Designing a minibinder against a Gfo/Idh/MocA family oxidoreductase

The starting design is a 67-residue minibinder that lays its first helix across the helices and strands of a Gfo/Idh/MocA family oxidoreductase from Bacillota, possibly one domain of that protein.

Target sequence: MKKLNWGMLGTGWIAHEMGEALKRVNGEIYACCATSMESAEKYAEEFDVKNAYGSADEMFDDENIDIVYIATPHNSHYEFLMKALQSGKHVFCEKAITVNDTQLEEAVKLAKKRILLFVTA

Starting design: QSFKRLSDDELREIAMAAVVLWLRRNGLGDASEADIERRARRLLKELKKAQRRGEPHMDEAFEKALQ

Predicted starting complex, target first:
Amino acid sequence: MKKLNWGMLGTGWIAHEMGEALKRVNGEIYACCATSMESAEKYAEEFDVKNAYGSADEMFDDENIDIVYIATPHNSHYEFLMKALQSGKHVFCEKAITVNDTQLEEAVKLAKKRILLFVTA
Amino acid sequence: QSFKRLSDDELREIAMAAVVLWLRRNGLGDASEADIERRARRLLKELKKAQRRGEPHMDEAFEKALQ
Repeated sequence: MKKLNWGMLGTGWIAHEMGEALKRVNGEIYACCATSMESAEKYAEEFDVKNAYGSADEMFDDENIDIVYIATPHNSHYEFLMKALQSGKHVFCEKAITVNDTQLEEAVKLAKKRILLFVTA
Repeated sequence: QSFKRLSDDELREIAMAAVVLWLRRNGLGDASEADIERRARRLLKELKKAQRRGEPHMDEAFEKALQ
């Protein structure tokens, strides 16, 4: 029985909280990314992550990722939600909805079409 | 062409992680394993329902299950 391969988008304090939650439930933090490789590698060392990326686009190209946790600033949530869904990945997005009604409708339509889920907590 | 519905075990993993994170943020980070599992069971039921109905956006299910 295979566990989910999580991709962590962002490596700041929010990503640390989720990293600890995943470790507590024996989740697999398969990949992480940050705007610098140094930050990504530090997070990977801390949480025993096998694949550190210096950009979100590189991480989204990894076909082994099942679900992405979006831990970036609010104004980037819609952009990364759509990119993750387009790359065929489920999404767990950090709370604070920055999506207007039109953007939310577009994300729902894409997720339905690709049989993916997304959640904001 | 390859898309994947989440299995019950995969949905349970998401539910467990979400509950742990929620509890931590609400000052209940010392909650027992039994309390985590109880809350996760409620959330899992809602996630399974939503996936079965083709309803991909699950924010309301999270709010209901975690109160």

The binder's opening loop lies by target H90 and I115, helix 1 runs from target L4 to E17, and a later loop pairs its backbone with target F118 before helix 3 begins. All structures and binding effects here are computed, not measured. Each variant is compared with the working design, the best so far, and edits always name binder residues.

1. Q: What do L11F and A18F in helix 1 do alongside the loop edit M58F?

A: Predicted binding is weaker. F11 remains peripheral and F18 adds target A121 to its contact with F92, but F58 loses methionine's backbone hydrogen bond to target F118. That lost pairing may outweigh the extra packing.

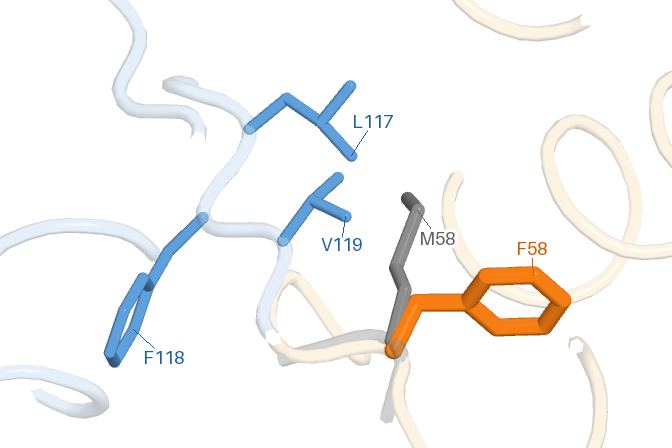
M58F beside target L117, F118 and V119, with the old side chain gray, the new one orange and target residues blue. The close-ups each come from a single predicted structure, whose polar contacts are dashed; the description keeps to bonds found in a majority of the models.

2. Q: How do the loop edits K4R and A31G fare with F62Y in helix 3?

A: The rank is essentially unchanged. R4 gains a salt bridge to target D66 but approaches the like-charged K2, so the effects may cancel. G31 retains its backbone bond to target R24, while Y62 keeps target V119 and trades F92 for A121.

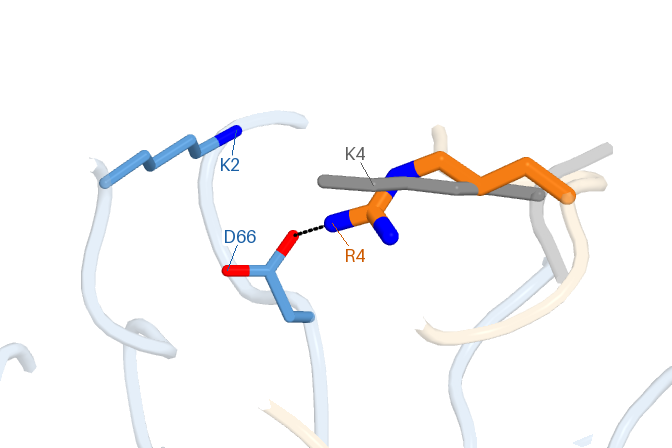
K4R with target K2 and D66.

3. Q: What follows from E13Q and R25L, both in helix 1?

A: The pair is predicted to strengthen binding and enters the working design. Q13 gives up a hydrogen bond to target W6 but bonds to the backbone of K2 as well as L4; unlike glutamate, its amide can donate to a carbonyl. L25 exchanges salt bridges to target E17 and E94 for packing against W13, I14 and E17. The pose also shifts, so neither edit can take sole credit.

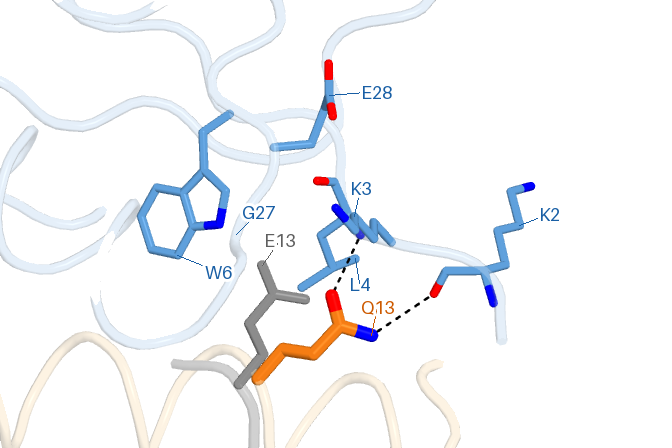
E13Q with target K2, K3, L4 and W6.

4. Q: What happens with F3Y and K4M in the opening loop?

A: Predicted binding holds level. Y3 loses phenylalanine's backbone bond to target I115 and its packing along I115 to L117, and M4 only grazes its neighbors. Binder L6 and M58 pick up target L117, perhaps compensating.

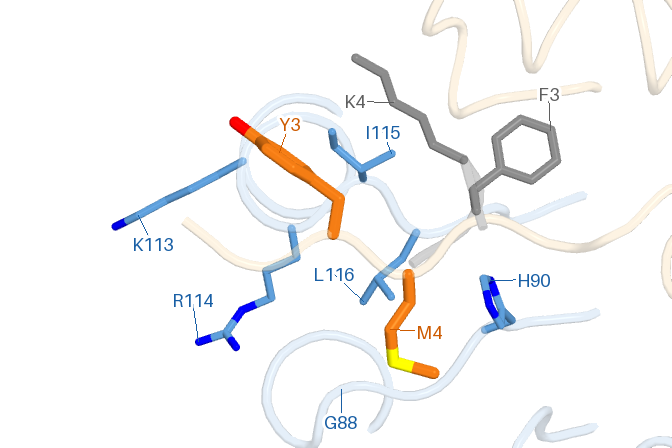
F3Y and K4M near target H90, I115 and L116, with the old binder overlaid on the new pose.

5. Q: How does the design respond to L6M in the opening loop and L21F in helix 1?

A: It ranks about the same. M6 keeps target H90 and adds L4, while F21 adds target I14 to leucine's contacts with E17, M18 and Y69. Both sites seem to accept these nonpolar replacements without profiting from them.

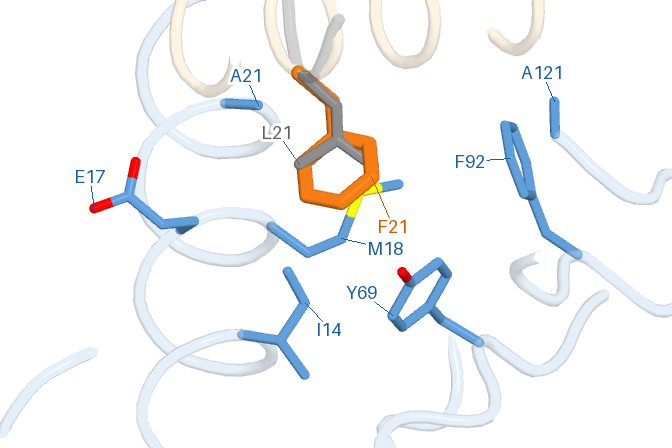
L21F among target I14, E17, M18 and Y69.

6. Q: What is the effect of A17E and L21V in helix 1 with E63I in helix 3?

A: The predicted effect is strongly negative. Where alanine rested on target W6, E17 hydrogen-bonds to it and meets L22, bringing a charge into largely nonpolar surroundings, which is probably costly. The shorter V21 keeps target M18 and Y69 but loses target E17. I63 only brushes the target.

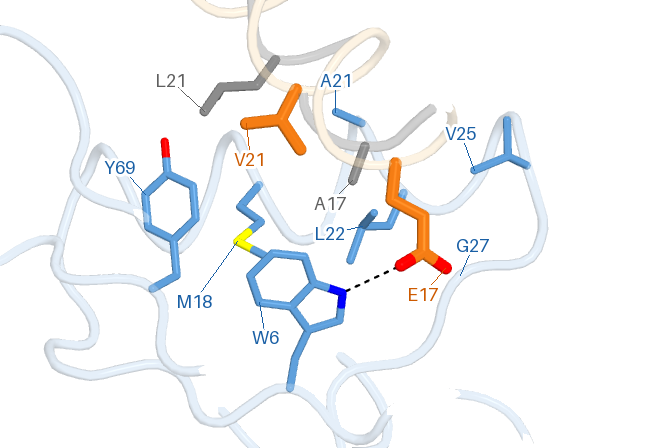
L21V and A17E with target W6, M18, L22 and Y69.

7. Q: Where do the loop edits K4N and H57N, with R41D in helix 2, leave the design?

A: It ranks higher, and all three edits are carried forward. N4 trades packing on target I115 for L116 and a backbone bond to H90. N57 keeps target F118 and releases V108, which binder P56 takes up. Position 41 has no lasting contact before or after. The loops may sit better, but the contacts do not single out a cause.

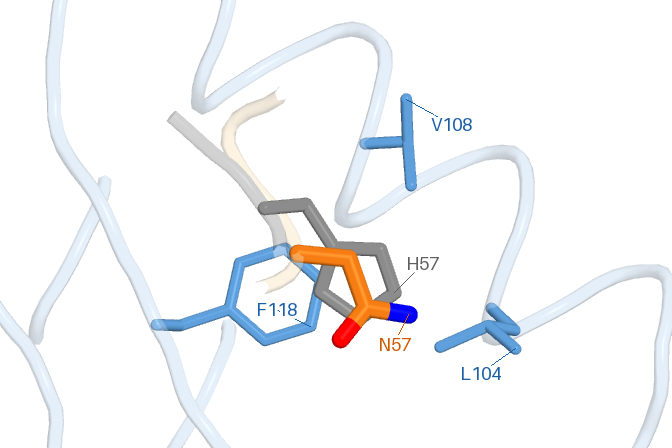
H57N with target L104, V108 and F118.

8. Q: What comes of L6Q in the opening loop and E10R in helix 1?

A: Predicted binding is much weaker. The polar Q6 abandons leucine's packing on target H90 and L117, while R10 lies against target L4 as glutamate did. Lost nonpolar cover is a plausible cause, though the charge reversal may contribute.

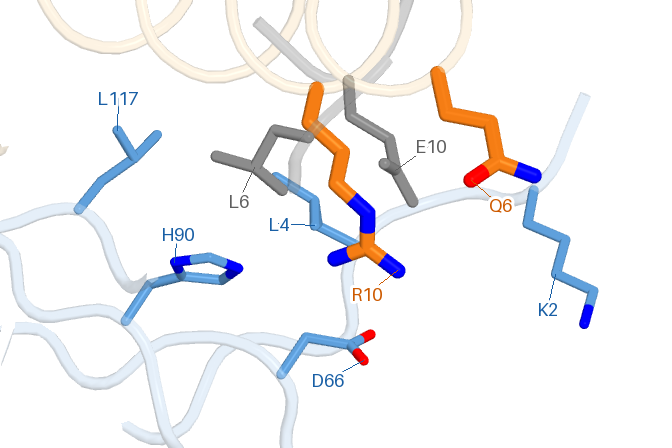
E10R and L6Q near target K2, L4, H90 and L117.

9. Q: How does L6F fare together with R24K in helix 1 and F62L in helix 3?

A: This variant is inferior by the score. K24 preserves the salt bridge to target E17 and adds one to E20. However, F6 exchanges target L117 for L4, and L62 no longer reaches target F92, suggesting that the extra charge pair cannot repay the lost packing.

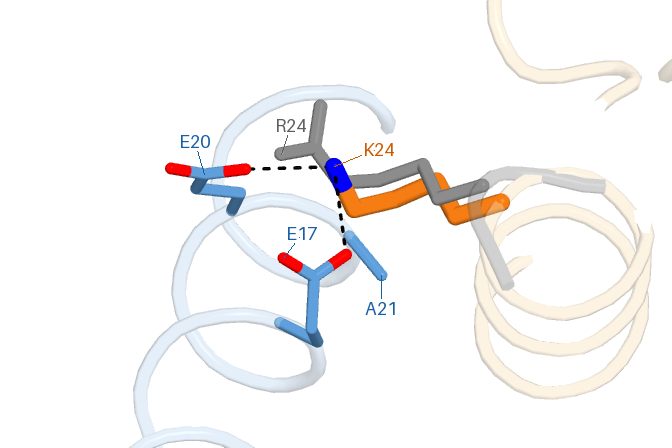
R24K with target E17, E20 and A21.

10. Q: What do A17M in helix 1 and the loop edit N57L bring?

A: They are predicted to weaken binding. M17 extends beyond target L22 to W6 and M18, and L57 replaces packing on target F118 with V119 and backbone bonds to F118 and T120. These gains do not explain the drop. Binder V20 loses target R24, so methionine may be nudging the helix aside.

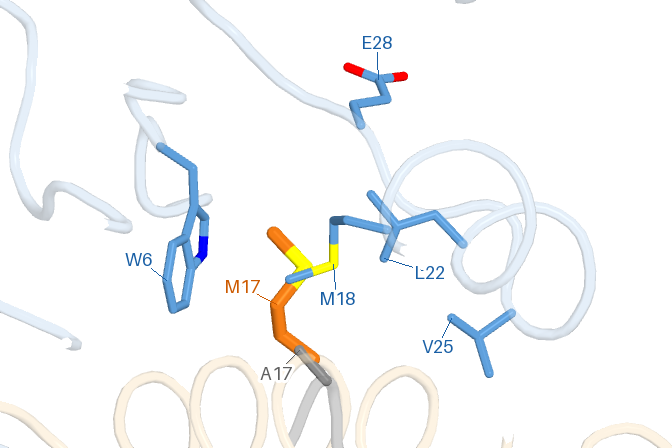
A17M with target W6, M18 and L22.

11. Q: What results from I36T in helix 2, P56A in the later loop and D59E in helix 3?

A: The variant ranks lower. A56 loses proline's contacts with target V108 and F118, including the backbone bond. E59 loses aspartate's hydrogen bonds to target T120 and A121, perhaps because it is too long for that geometry. Position 36 had little contact to lose.

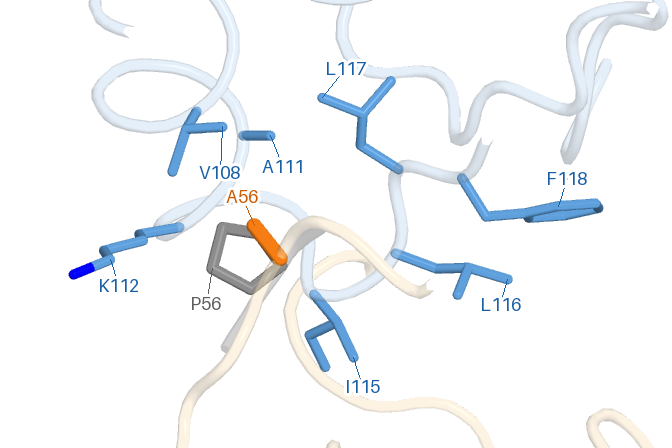
P56A with target V108, A111, K112 and F118.

12. Q: How do D9V and R24G in helix 1 combine with F62L?

A: The result is far inferior by the score. V9 settles against target M1, but G24 gives up arginine's contacts with target E17 and E20, and L62 again loses target F92. Glycine may also destabilize the helix.

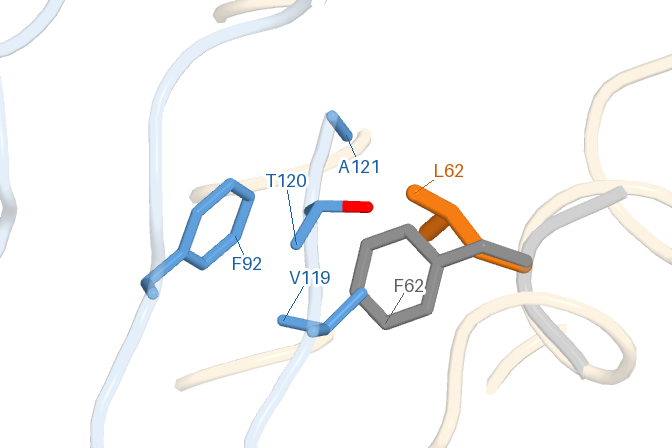
F62L with target F92 and V119.

13. Q: What happens when the loop edits N4S and N57H accompany L25R in helix 1?

A: The predicted effect is negative. S4 loses target H90 and L116, and R25 leaves target W13, I14 and E17 for a salt bridge to E94 and a bond to the A121 backbone. H57 adds target L104 and T120, but binder D59 loses its bond to the T120 backbone. The new contacts apparently fall short of replacing the old.

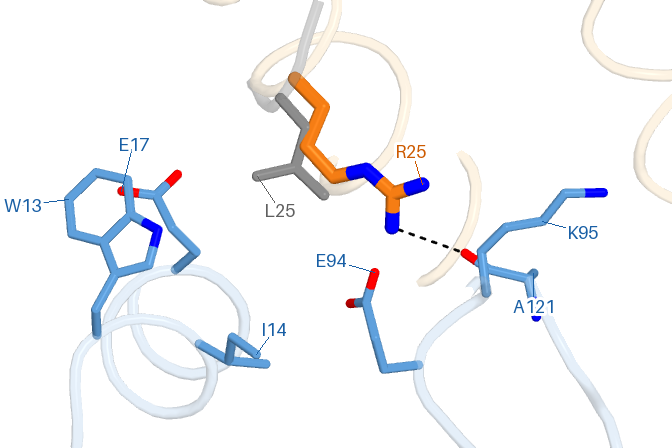
L25R with target W13, I14, E17 and E94.

14. Q: What is the outcome of L6M, R24F and P56E?

A: Predicted binding is weaker. In the later loop, E56 keeps the backbone bond to target F118 and forms a salt bridge with K112, but loses proline's packing on V108 and F118, a possible cause. In helix 1, F24 drops the bridge to target E17, and in the opening loop M6 trades target L117 for L4.

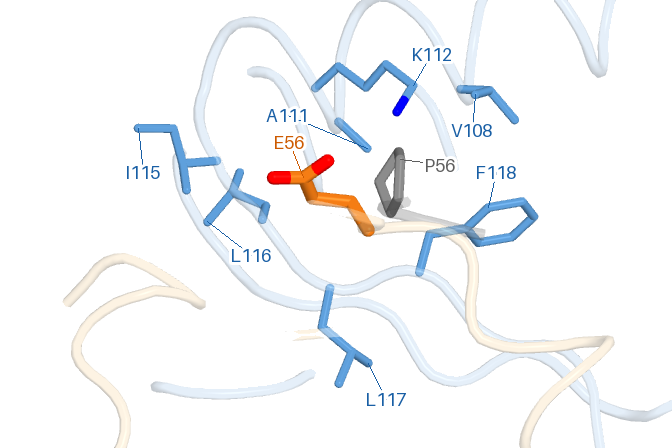
P56E with target V108, K112 and F118.

15. Q: How do E10H and A18K in helix 1 perform with F62W in helix 3?

A: Together they rank lower. H10 bonds to the backbone of target K2, while binder Q13 loses its bonds to target K2 and L4. K18 bonds to the backbone of target A121 but puts a charge beside the nonpolar F92, which W62 no longer touches. Any of these shifts could be responsible.

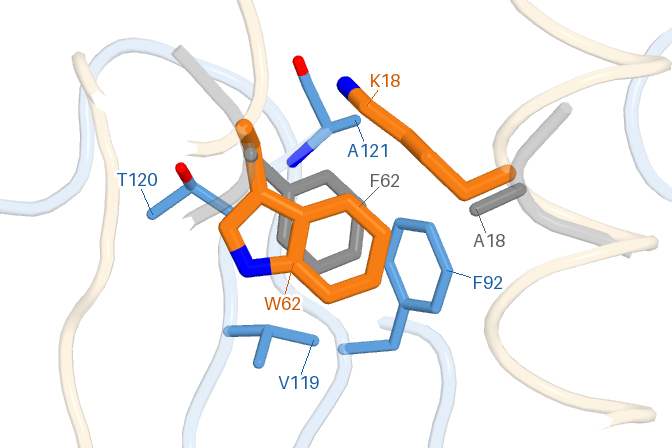
A18K and F62W with target F92, V119 and A121.

16. Q: What does Q13E in helix 1 do in company with L25R and N57H?

A: The set is predicted to weaken binding greatly. E13 regains target W6 but loses K2 and K3, R25 again turns toward target E94, and H57 adds target L104. Variant 13 shares the latter two edits and falls less, hinting that glutamine matters at 13, although the two also differ at position 4.

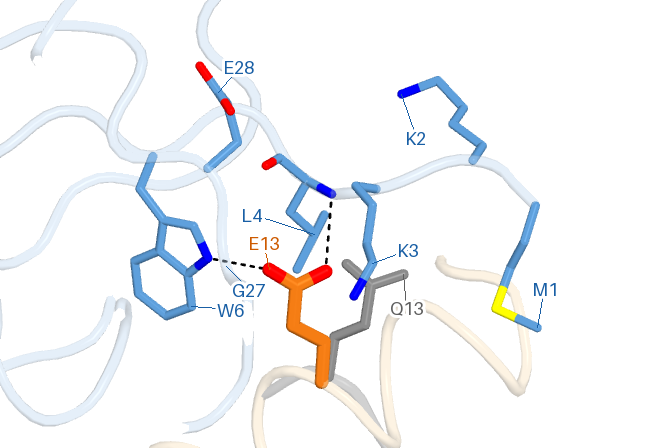
Q13E with target K2, K3, L4 and W6.

17. Q: What about F3Q in the opening loop and R24M in helix 1?

A: The predicted effect is neutral. Q3 lets go of target I115, and M24 replaces the salt bridge to target E17 with packing on E17 and A21. Neither the ring at 3 nor the charge at 24 appears essential.

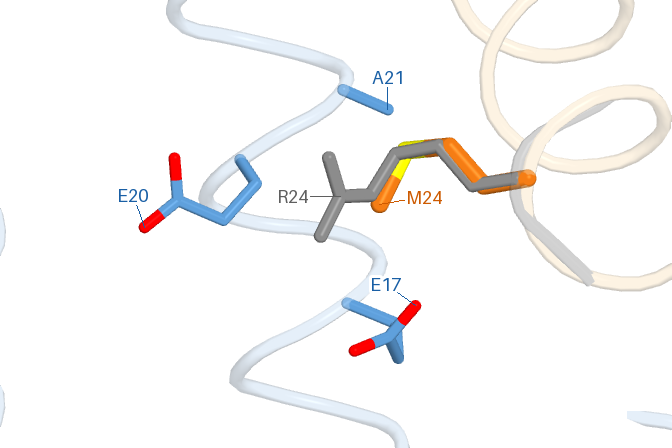
R24M with target E17, E20 and A21.

18. Q: How does the loop edit L6Y fare with V20T and L21V in helix 1?

A: The combination is inferior by the score. Y6 hydrogen-bonds to target H90 but loses L117, and T20 keeps valine's contacts with target A21, R24 and V25. V21 falls away from target E17 and Y69, suggesting that valine is too short here.

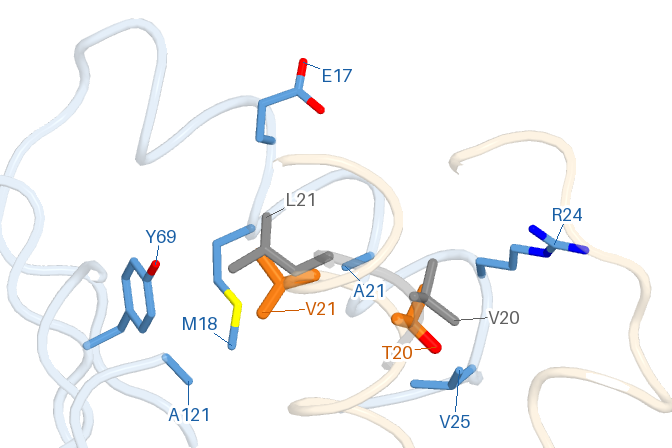
L21V and V20T with target E17, A21, V25 and Y69.

19. Q: What do V20A and L25R in helix 1 change?

A: Predicted binding stays much as it is. A20 keeps only target A21, while R25 gives up target W13 and I14 and bridges to both E17 and E94, close to the like-charged K95. The bridge to E17, absent in variants 13 and 16, may help offset the lost packing.

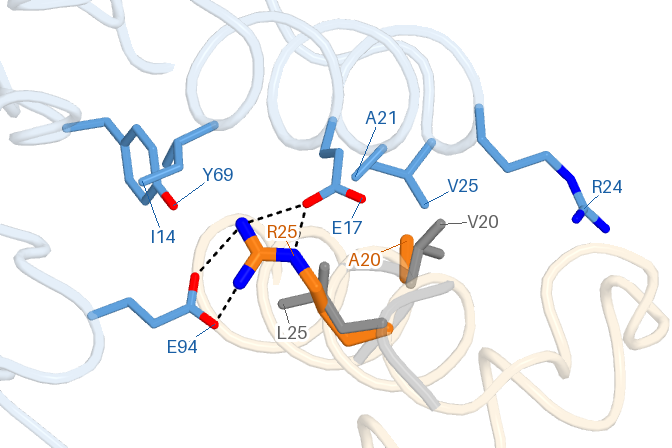
L25R and V20A with target I14, E17, A21 and E94.

The best design overall is variant 7, carrying K4N, E13Q, R25L, R41D and H57N. It ranks far higher than the start, and its predicted interface is confident.

Final design: QSFNRLSDDELRQIAMAAVVLWLRLNGLGDASEADIERRADRLLKELKKAQRRGEPNMDEAFEKALQ

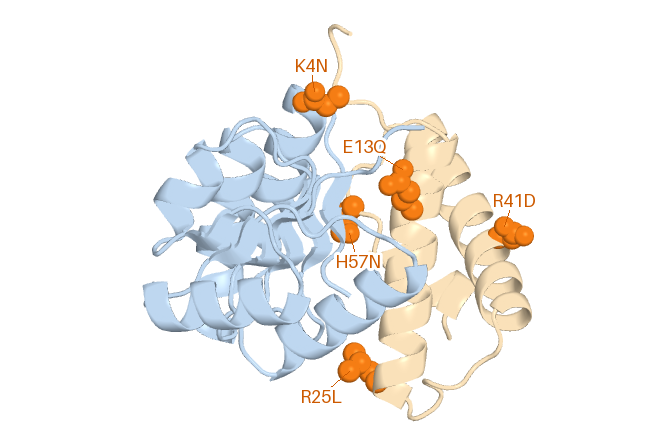
The final complex, with the target pale blue, the binder pale orange and side chains that differ from the start as orange spheres.

The predictions favor a largely nonpolar helix 1 with hydrogen bonds anchoring the binder on either side, though grouped edits make each preference an inference. Binder positions 17 and 18 do best as alanine, against target L22 and F92. Position 21 suits leucine or phenylalanine reaching target Y69, and leucine at 25 covers target W13 and I14, although arginine can be tolerated. Glutamine at 13 holds the backbone of target K2 and L4, while position 24 accepts arginine or methionine beside target E17.

Outside that helix, the predictions favor N4 and a nonpolar L6 by target H90, P56 and M58 pairing with target F118, N57 between them, D59 bonding to target T120 and A121, and phenylalanine or tyrosine at 62 on target V119. They argue against charge or bulk at 17 and 18, glutamine at 6, valine at 21, glycine at 24, leucine or tryptophan at 62, and disturbing the backbone pairing with target F118.